Client: The target is a hydroxymyristoyl-ACP dehydratase from Guyparkeria: MIDSPQPLAEWTPSPDMPVFRGHFPGNPLLPGAMLIDWAMSAYGDHLANTKAGGSGGADGVTAAPMAVRQARFPAPARPGIPLHLETQPARRGRTRLKVVATPAHGERHVVLDLLLEGQHTDPEATQ

The starting binder is a nanobody, numbered sequentially along its chain: QVQLVESGGGLVQAGGSLRLSCAASGSISSFDVMGWYRQAPGKQREVVATSLRNGLILYADSVKGRFTISRDNDKNTVDLQMNNLKPEDTADYYCRASRFGGGGSPLTYWGQGTQVTVSS

Folding the sequences together gives this model.
Amino acid sequence: MIDSPQPLAEWTPSPDMPVFRGHFPGNPLLPGAMLIDWAMSAYGDHLANTKAGGSGGADGVTAAPMAVRQARFPAPARPGIPLHLETQPARRGRTRLKVVATPAHGERHVVLDLLLEGQHTDPEATQ
Amino acid sequence: QVQLVESGGGLVQAGGSLRLSCAASGSISSFDVMGWYRQAPGKQREVVATSLRNGLILYADSVKGRFTISRDNDKNTVDLQMNNLKPEDTADYYCRASRFGGGGSPLTYWGQGTQVTVSS
């Protein structure tokens, strides 16, 4: 297989980001809160972009709030390693978001695994 | 320089309500993410509620239906209405704001926290 699934978004955290000085000295790691913030921001932008072509409109299709069913951090996210946001459907209408680290040397691996509950679109919202 | 200033914490009896407020000051006029996190004694800091500029809202499963986040992008404020409070909601609550746009590094900020204590 030549390629992995195409990511919804990419981000390479700079080694110079101030957060790495305090989190943690000698062992810089991207905080889980920043991973969640980035993943949700990028996912929300993706949802807005996929509806630009004629879905129920942003005005009439405000997503219902989502709940975090599960949040896992299987491996640390380190400065300088490119991160890819990927999504896949899950059972019962849930959405799984994964942030995957893609080092130049070494195996791709998951650094954030979010299982979200809630739908972003309701076809009947225009009634 | 951006500062996040929280208010509204305190002592309340179980079943009661509190409203936390957070205002961002400084030269930055907008954030992609504003929200609330909490840390109970001996526990890891966890997300409580997050409001994104694009309208998406996220709640921790344990607070959905009881807590409501609201955001005013013009004032750079984010509030958390906490209803039907339970002793397990006792924690330090932290405001957070982040921006992931533009050509520079992401900007993230935390408030200093406000204590919420829920007595039985």

Where do they meet?

Consultant: Nothing here is measured: structures and outcomes alike are computed predictions. The nanobody's CDR2 lies against target Met40 and Ser41 and pairs with the backbone at Met66 and Val68. CDR3 reaches target Trp11, Met17, Met34 and Trp38, and its Arg96 forms a salt bridge with target Asp37. Each mutant is built on and compared with the best design so far, the incumbent.

Client: Val33 in CDR1 rests against target Asp37 and Ser41. Does V33Y make a better or a worse binder?

Consultant: A far worse one, by prediction. No reliable binding arrangement emerges. Tyrosine is much larger than valine and may not fit against the target's helix.

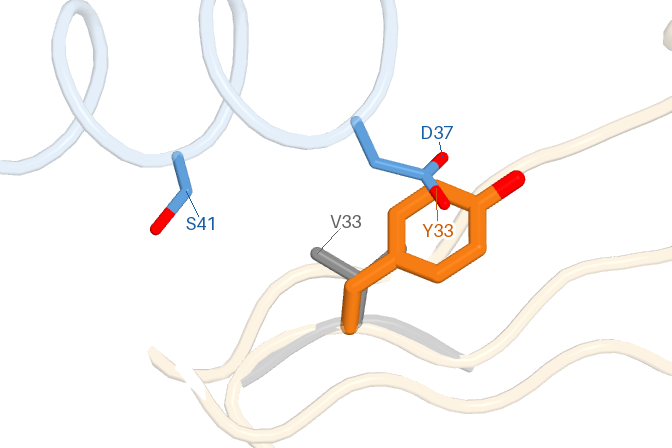
Close-up of V33Y laid onto the starting pose near target Asp37 and Ser41, with the old side chain gray, the new one orange and target residues blue. The close-ups each come from a single predicted structure, whose polar contacts are dashed; the text counts only contacts that most of the models share.

Client: In CDR2, Leu52 touches target Met40 and Ser41, while Tyr59 touches Pro65 and makes backbone hydrogen bonds with Met66 and Val68. Is L52F+Y59F tighter, looser or the same?

Consultant: Predicted tighter, so it becomes the incumbent. Phe52 keeps leucine's contacts and adds target Asp37, and Phe59 keeps tyrosine's. Binder Asn54 gains a hydrogen bond to the target's Ser41 backbone, while binder Tyr37 loses one to Asp37. The broad ring at 52 may cover the helix better, but neither mutation is tested alone.

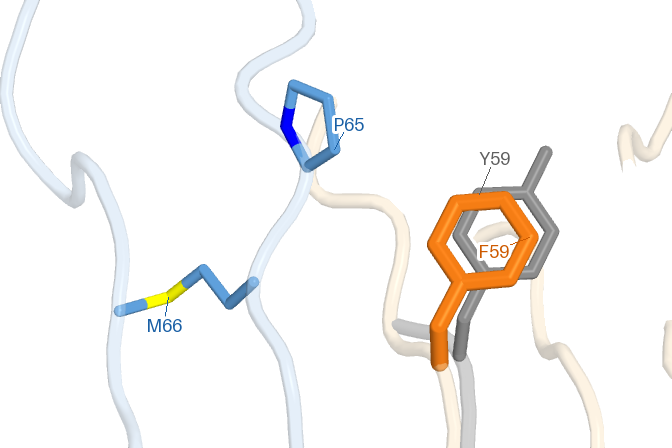
Close-up of Y59F with target Pro65 and Met66.

Client: Binder Ile57 touches target Pro65 and bonds to the Met66 backbone, and Leu58 lies against Met40, Met66 and Val68. Is I57T+L58I favourable?

Consultant: No, it is predicted to be unfavourable. Thr57 keeps the backbone bond but loses target Pro65, and Ile58 loses its contact with Met66. Isoleucine branches nearer the backbone than leucine and may fit this hydrophobic patch less well, though either mutation could be responsible.

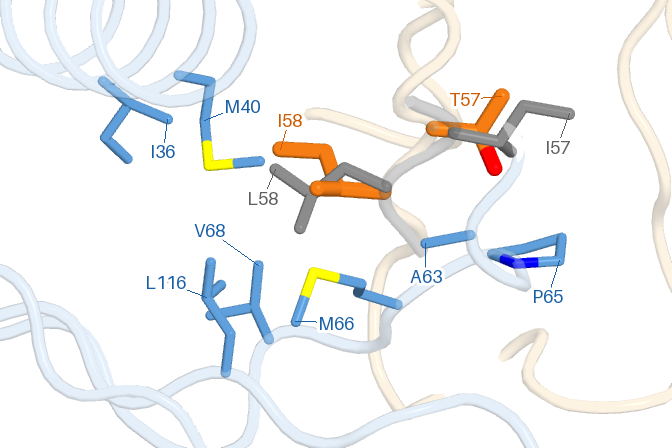
Close-up of L58I and I57T with target Met40, Pro65, Met66 and Val68.

Client: Would F52V+N54P+I57L+F59Y make the binder better? Its Phe52 covers target Asp37, Met40 and Ser41, Asn54 bonds to Ser41 and touches Gly44, and Ile57 and Phe59 lie along Pro65 and Met66.

Consultant: Probably not; it looks far worse, with no dependable model of the complex. Valine offers less surface, and proline cannot donate a hydrogen bond and may distort CDR2. The individual effects cannot be separated.

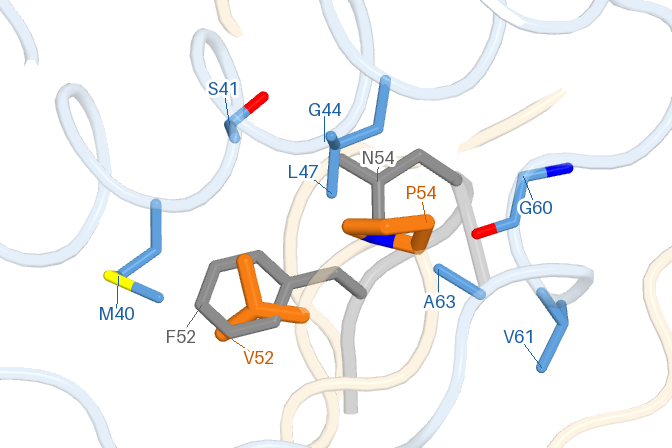
Close-up of N54P and F52V with target Met40, Ser41 and Gly44.

Client: Pro106 in CDR3 sits against target Trp11. What is P106Y likely to do to binding?

Consultant: Enhance it, the prediction says, and this is the new incumbent. Tyr106 lies against target Met34 and Asp37 and hydrogen-bonds to Asp37, a bond that binder Ser98 gives up. Binder Asn54 also gains a hydrogen bond to target Asp45, and Leu56 reaches Met40 and Tyr43. Tyrosine plausibly suits this spot by offering a ring to the methionine and a hydroxyl to the acid.

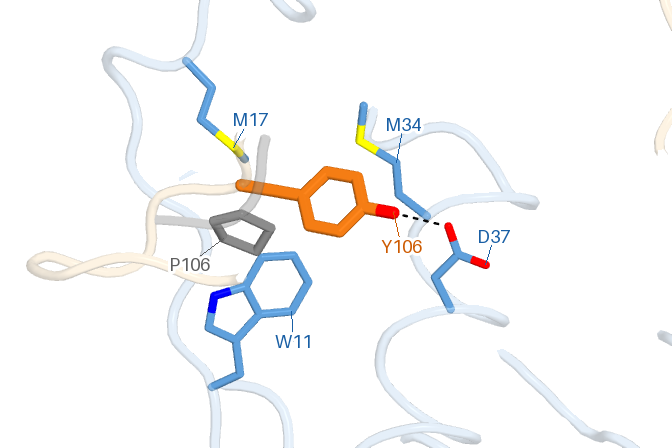
Close-up of P106Y with target Trp11, Met17, Met34 and Asp37.

Client: Is F52L+G103Y likely to hurt the interaction? Binder Phe52 covers target Asp37, Met40 and Ser41, while Gly103 in CDR3 only grazes Thr12 and Ser14.

Consultant: Yes, badly, by prediction: the binder finds no convincing placement. Leucine at 52 docks in the starting design, so that change alone is not an obvious explanation. Tyrosine at 103 may disturb the loop, or the two changes may compound.

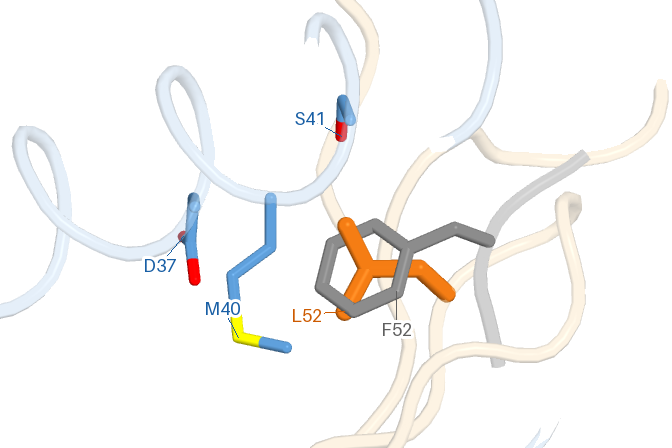
Close-up of F52L with target Asp37, Met40 and Ser41.

Client: Phe100 in CDR3 rests on target Trp11 and Trp38. Does F100R give a better or a worse binder?

Consultant: Neither; predicted binding stays comparable, and the incumbent stands. Arg100 keeps target Trp38, loses Trp11 and forms a salt bridge with Asp45, while binder Tyr106 loses its hold on Asp37. The gains and losses may roughly cancel.

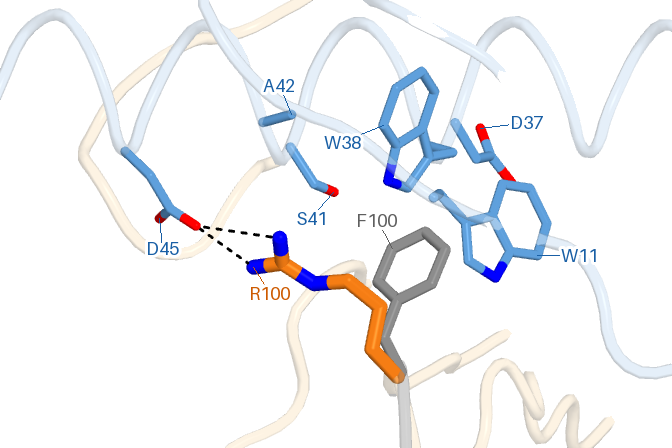
Close-up of F100R with target Trp11, Trp38 and Asp45.

Client: What is the verdict on D32N+I57T+F59L+G103R: tighter, looser or the same? Binder Asp32 in CDR1 brushes target Ser41, and Gly103 brushes Thr12 and Ser14. Ile57 and Phe59 each touch Pro65 and bond to the Met66 backbone.

Consultant: Tighter in the prediction, and all four mutations carry forward. Asn32 and Arg103 remain peripheral. Thr57 keeps only the backbone bond, and Leu59 only the contact with target Pro65. The contacts do not explain the gain, and no single mutation can be credited. Evidently threonine at 57 can be tolerated, which casts some suspicion on L58I in the earlier pair.

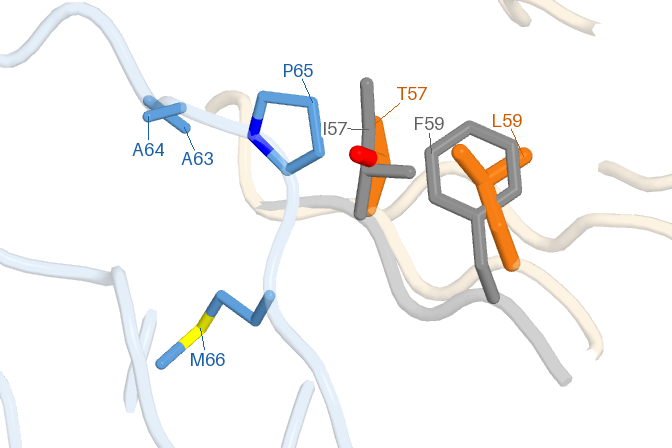
Close-up of F59L and I57T with target Pro65 and Met66.

Client: Leu56 in CDR2 now nestles among target Met40, Tyr43, Gly44 and Leu47. Is L56G a favourable change?

Consultant: No, the prediction is strongly unfavourable. The binder docks differently, with Gly56 just skimming target Met17 and Met34. Losing the side chain probably removes a hydrophobic anchor, and glycine may also loosen the loop.

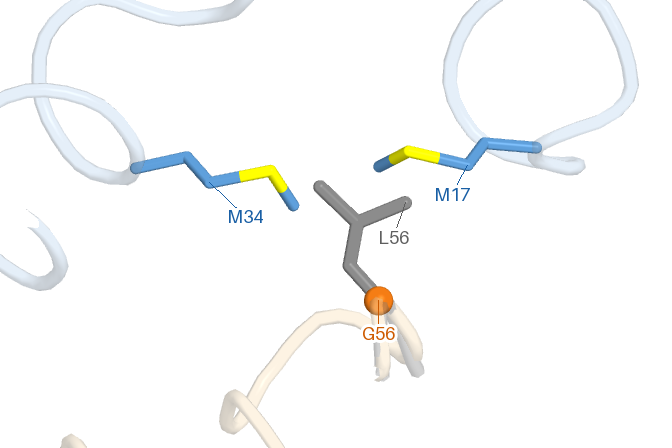
Close-up of L56G, with the designs superimposed, near target Met17 and Met34.

Client: Binder Phe52 lies over target Asp37, Met40 and Ser41, and Tyr106 touches Met34 and bonds to Asp37. Would F52I+Y106S improve things?

Consultant: Probably not; it looks much worse, and no credible complex is predicted. Both aromatic rings around target Asp37 go at once. Serine keeps a hydroxyl but is probably too short to stand in for tyrosine.

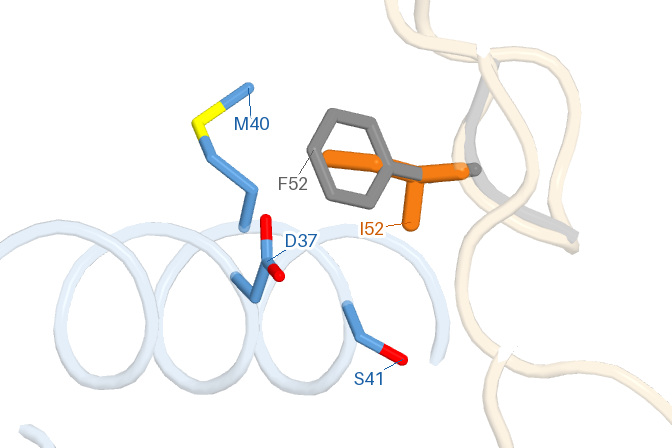
Close-up of F52I laid onto the incumbent's pose, with target Asp37, Met40 and Ser41.

Client: What is L58I+L59K+G104P+Y106S likely to do? Binder Leu58 meets target Met40, Met66 and Val68, and Leu59 meets Pro65. Gly104 hydrogen-bonds through its backbone to Trp11 and Ser14, and Tyr106 holds Met34 and Asp37.

Consultant: Sharply diminish predicted binding, leaving no trustworthy pose. Proline lacks glycine's backbone NH and flexibility, so it could break the bonds at 104. With CDR2 and the tyrosine also altered, the cause stays uncertain.

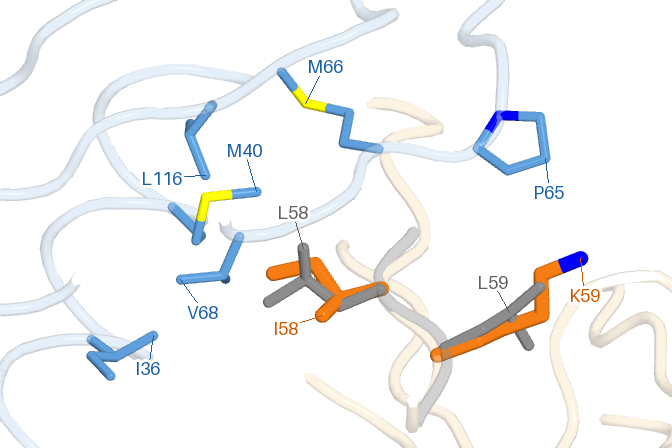
Close-up of L58I and L59K laid onto the incumbent's pose, with target Met40, Pro65, Met66 and Val68.

Client: Is T57N+L58Y+G104V+Y106F likely to hurt? Binder Thr57 pairs with the target's Met66 backbone, Leu58 fills the patch beside it, Gly104 bonds to Trp11 and Ser14, and Tyr106 bonds to Asp37.

Consultant: Yes, it is expected to hurt severely, and the docking becomes uncertain. Tyrosine may be too large at 58, valine may crowd the backbone at 104, and phenylalanine lacks the hydroxyl for target Asp37. Any of these could contribute.

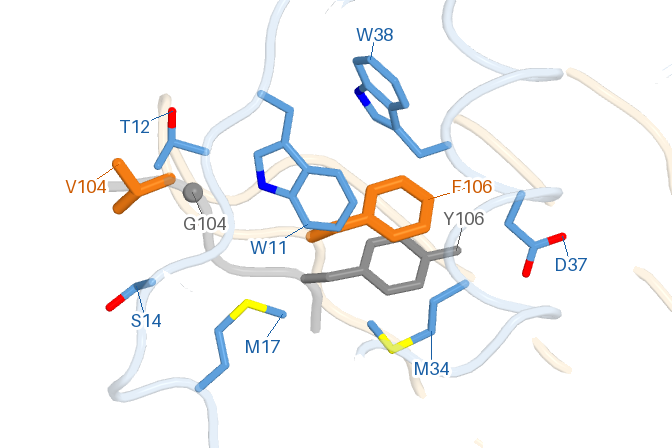
Close-up of Y106F and G104V with target Trp11, Ser14, Met34 and Asp37.

Client: Is the binder better or worse with F52P+L58V+R103K+G104S? Its Phe52 and Leu58 both touch target Met40, Arg103 skims Thr12 and Ser14, and Gly104 bonds to Trp11 and Ser14.

Consultant: Far worse, as modelled, with no settled placement. Proline and valine both offer less hydrophobic surface to target Met40, and serine may not suit the loop's shape at 104. These are inferences, since none is isolated.

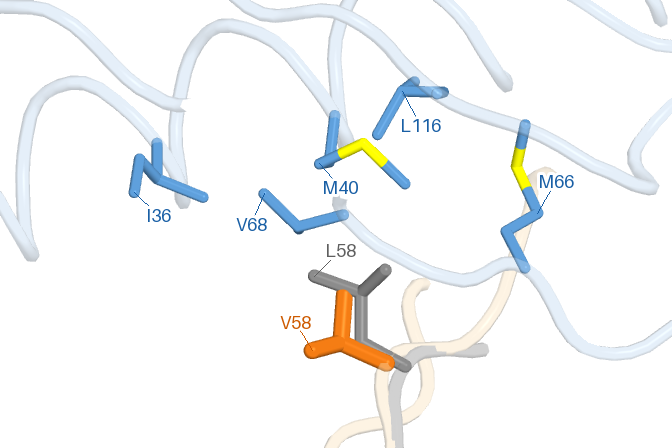
Close-up of L58V laid onto the incumbent's pose, with target Met40, Met66 and Val68.

Client: Take F52K alone, replacing the binder's ring over target Asp37, Met40 and Ser41. Tighter, looser or the same?

Consultant: Predicted much looser, without a reliable complex. Lysine could in principle pair with target Asp37, but the position seems to need hydrophobic bulk. Burying a charge beside Met40 is probably costly.

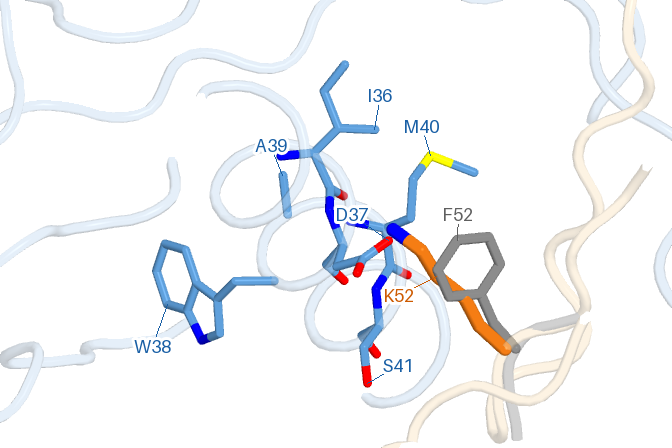
Close-up of F52K laid onto the incumbent's pose, with target Asp37, Met40 and Ser41.

Client: Binder Thr57 contacts the target through its backbone bond with Met66. Is T57D favourable?

Consultant: No, it is predicted to be very unfavourable. The binder adopts another pose, in which Asp57 has no consistent target contact. Isoleucine and threonine are both branched near the backbone and favour extended strands. Aspartate is charged and a poor strand former, so it may undermine the pairing.

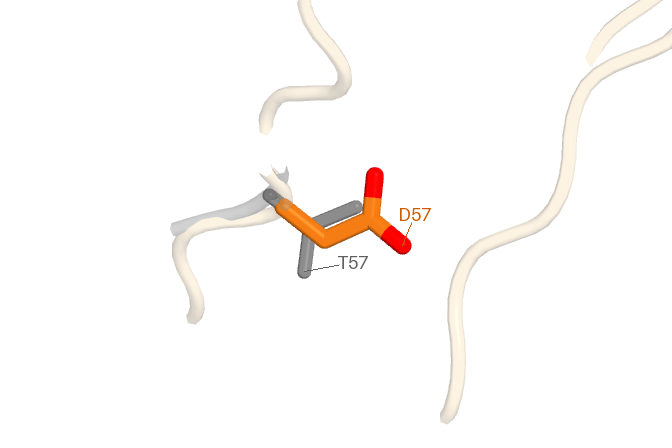
Close-up of T57D, with the designs superimposed and no target residue drawn.

Client: Would F100K make the binder better? Its Phe100 still leans on target Trp11 and Trp38.

Consultant: Probably not; the prediction is far worse. The pose shifts and Lys100 makes no lasting contact. Binder Arg53 loses its salt bridge with target Asp45, Asn54 loses Ala48, and Leu56 loses Tyr43. Arginine is tolerated here in an earlier incumbent, so charge alone is an unlikely cause. Phenylalanine and arginine both have flat groups that can lie against tryptophan, which lysine lacks.

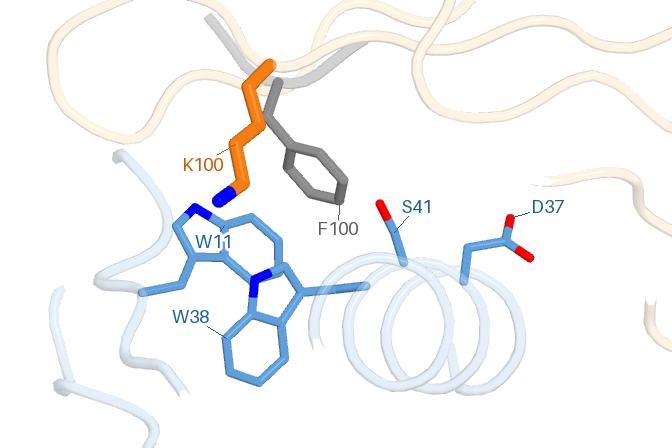
Close-up of F100K with target Trp11 and Trp38.

Client: What is V33E+G55D+F100D+R103I likely to do? Binder Val33 now just grazes target Asp37, Gly55 grazes Ala63, and Arg103 grazes Thr12 and Ser14, while Phe100 rests on Trp11 and Trp38.

Consultant: Greatly diminish binding, by prediction; no convincing arrangement appears. The added acids may be repelled by target Asp37 and Asp45, and the ring at 100 is lost as well. The blame cannot be divided.

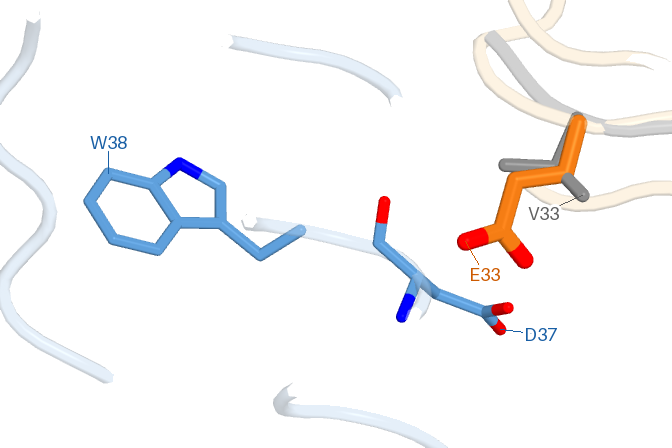
Close-up of V33E laid onto the incumbent's pose, with target Asp37 and Trp38.

Client: Which design is best overall?

Consultant: The one carrying D32N+L52F+I57T+Y59L+G103R+P106Y relative to the start. It is predicted to bind far better, with a confidently modelled interface: QVQLVESGGGLVQAGGSLRLSCAASGSISSFNVMGWYRQAPGKQREVVATSFRNGLTLLADSVKGRFTISRDNDKNTVDLQMNNLKPEDTADYYCRASRFGGRGSYLTYWGQGTQVTVSS

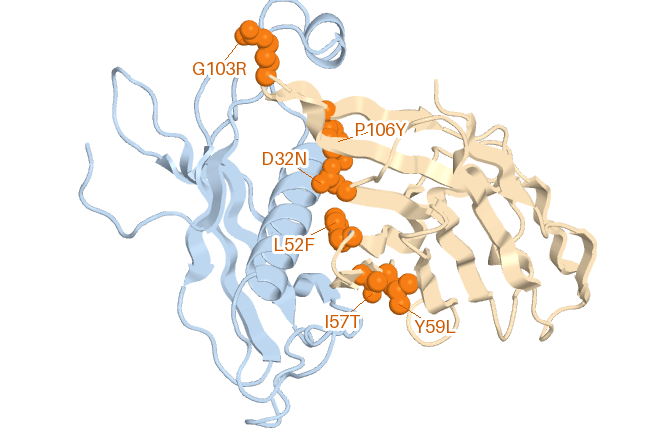
The whole final complex, with the target pale blue, the binder pale orange and side chains that differ from the start as orange spheres.

Client: What does this target want from a binder?

Consultant: The predictions favour hydrophobic CDR2 side chains around target Met40: phenylalanine at 52, leucine at 56 reaching Tyr43 and Leu47, and leucine at 58 against Met66 and Val68. They also favour an uncharged, strand-friendly residue at 57 to pair with the target's Met66 backbone, and a hydrophobic one at 59 against Pro65.

The target's acids take polar partners: binder Arg96 and Tyr106 for Asp37, and Arg53 and Asn54 for Asp45. Position 100 appears to need a flat side chain against target Trp38. Glycine at 104 bonds to target Trp11 and Ser14 and seems worth keeping, though it is only replaced alongside other mutations, as is Leu58.

The predictions argue against tyrosine at 33, lysine at 52 or 100, glycine at 56 and aspartate at 57, and, less certainly, against adding acids near the target's own.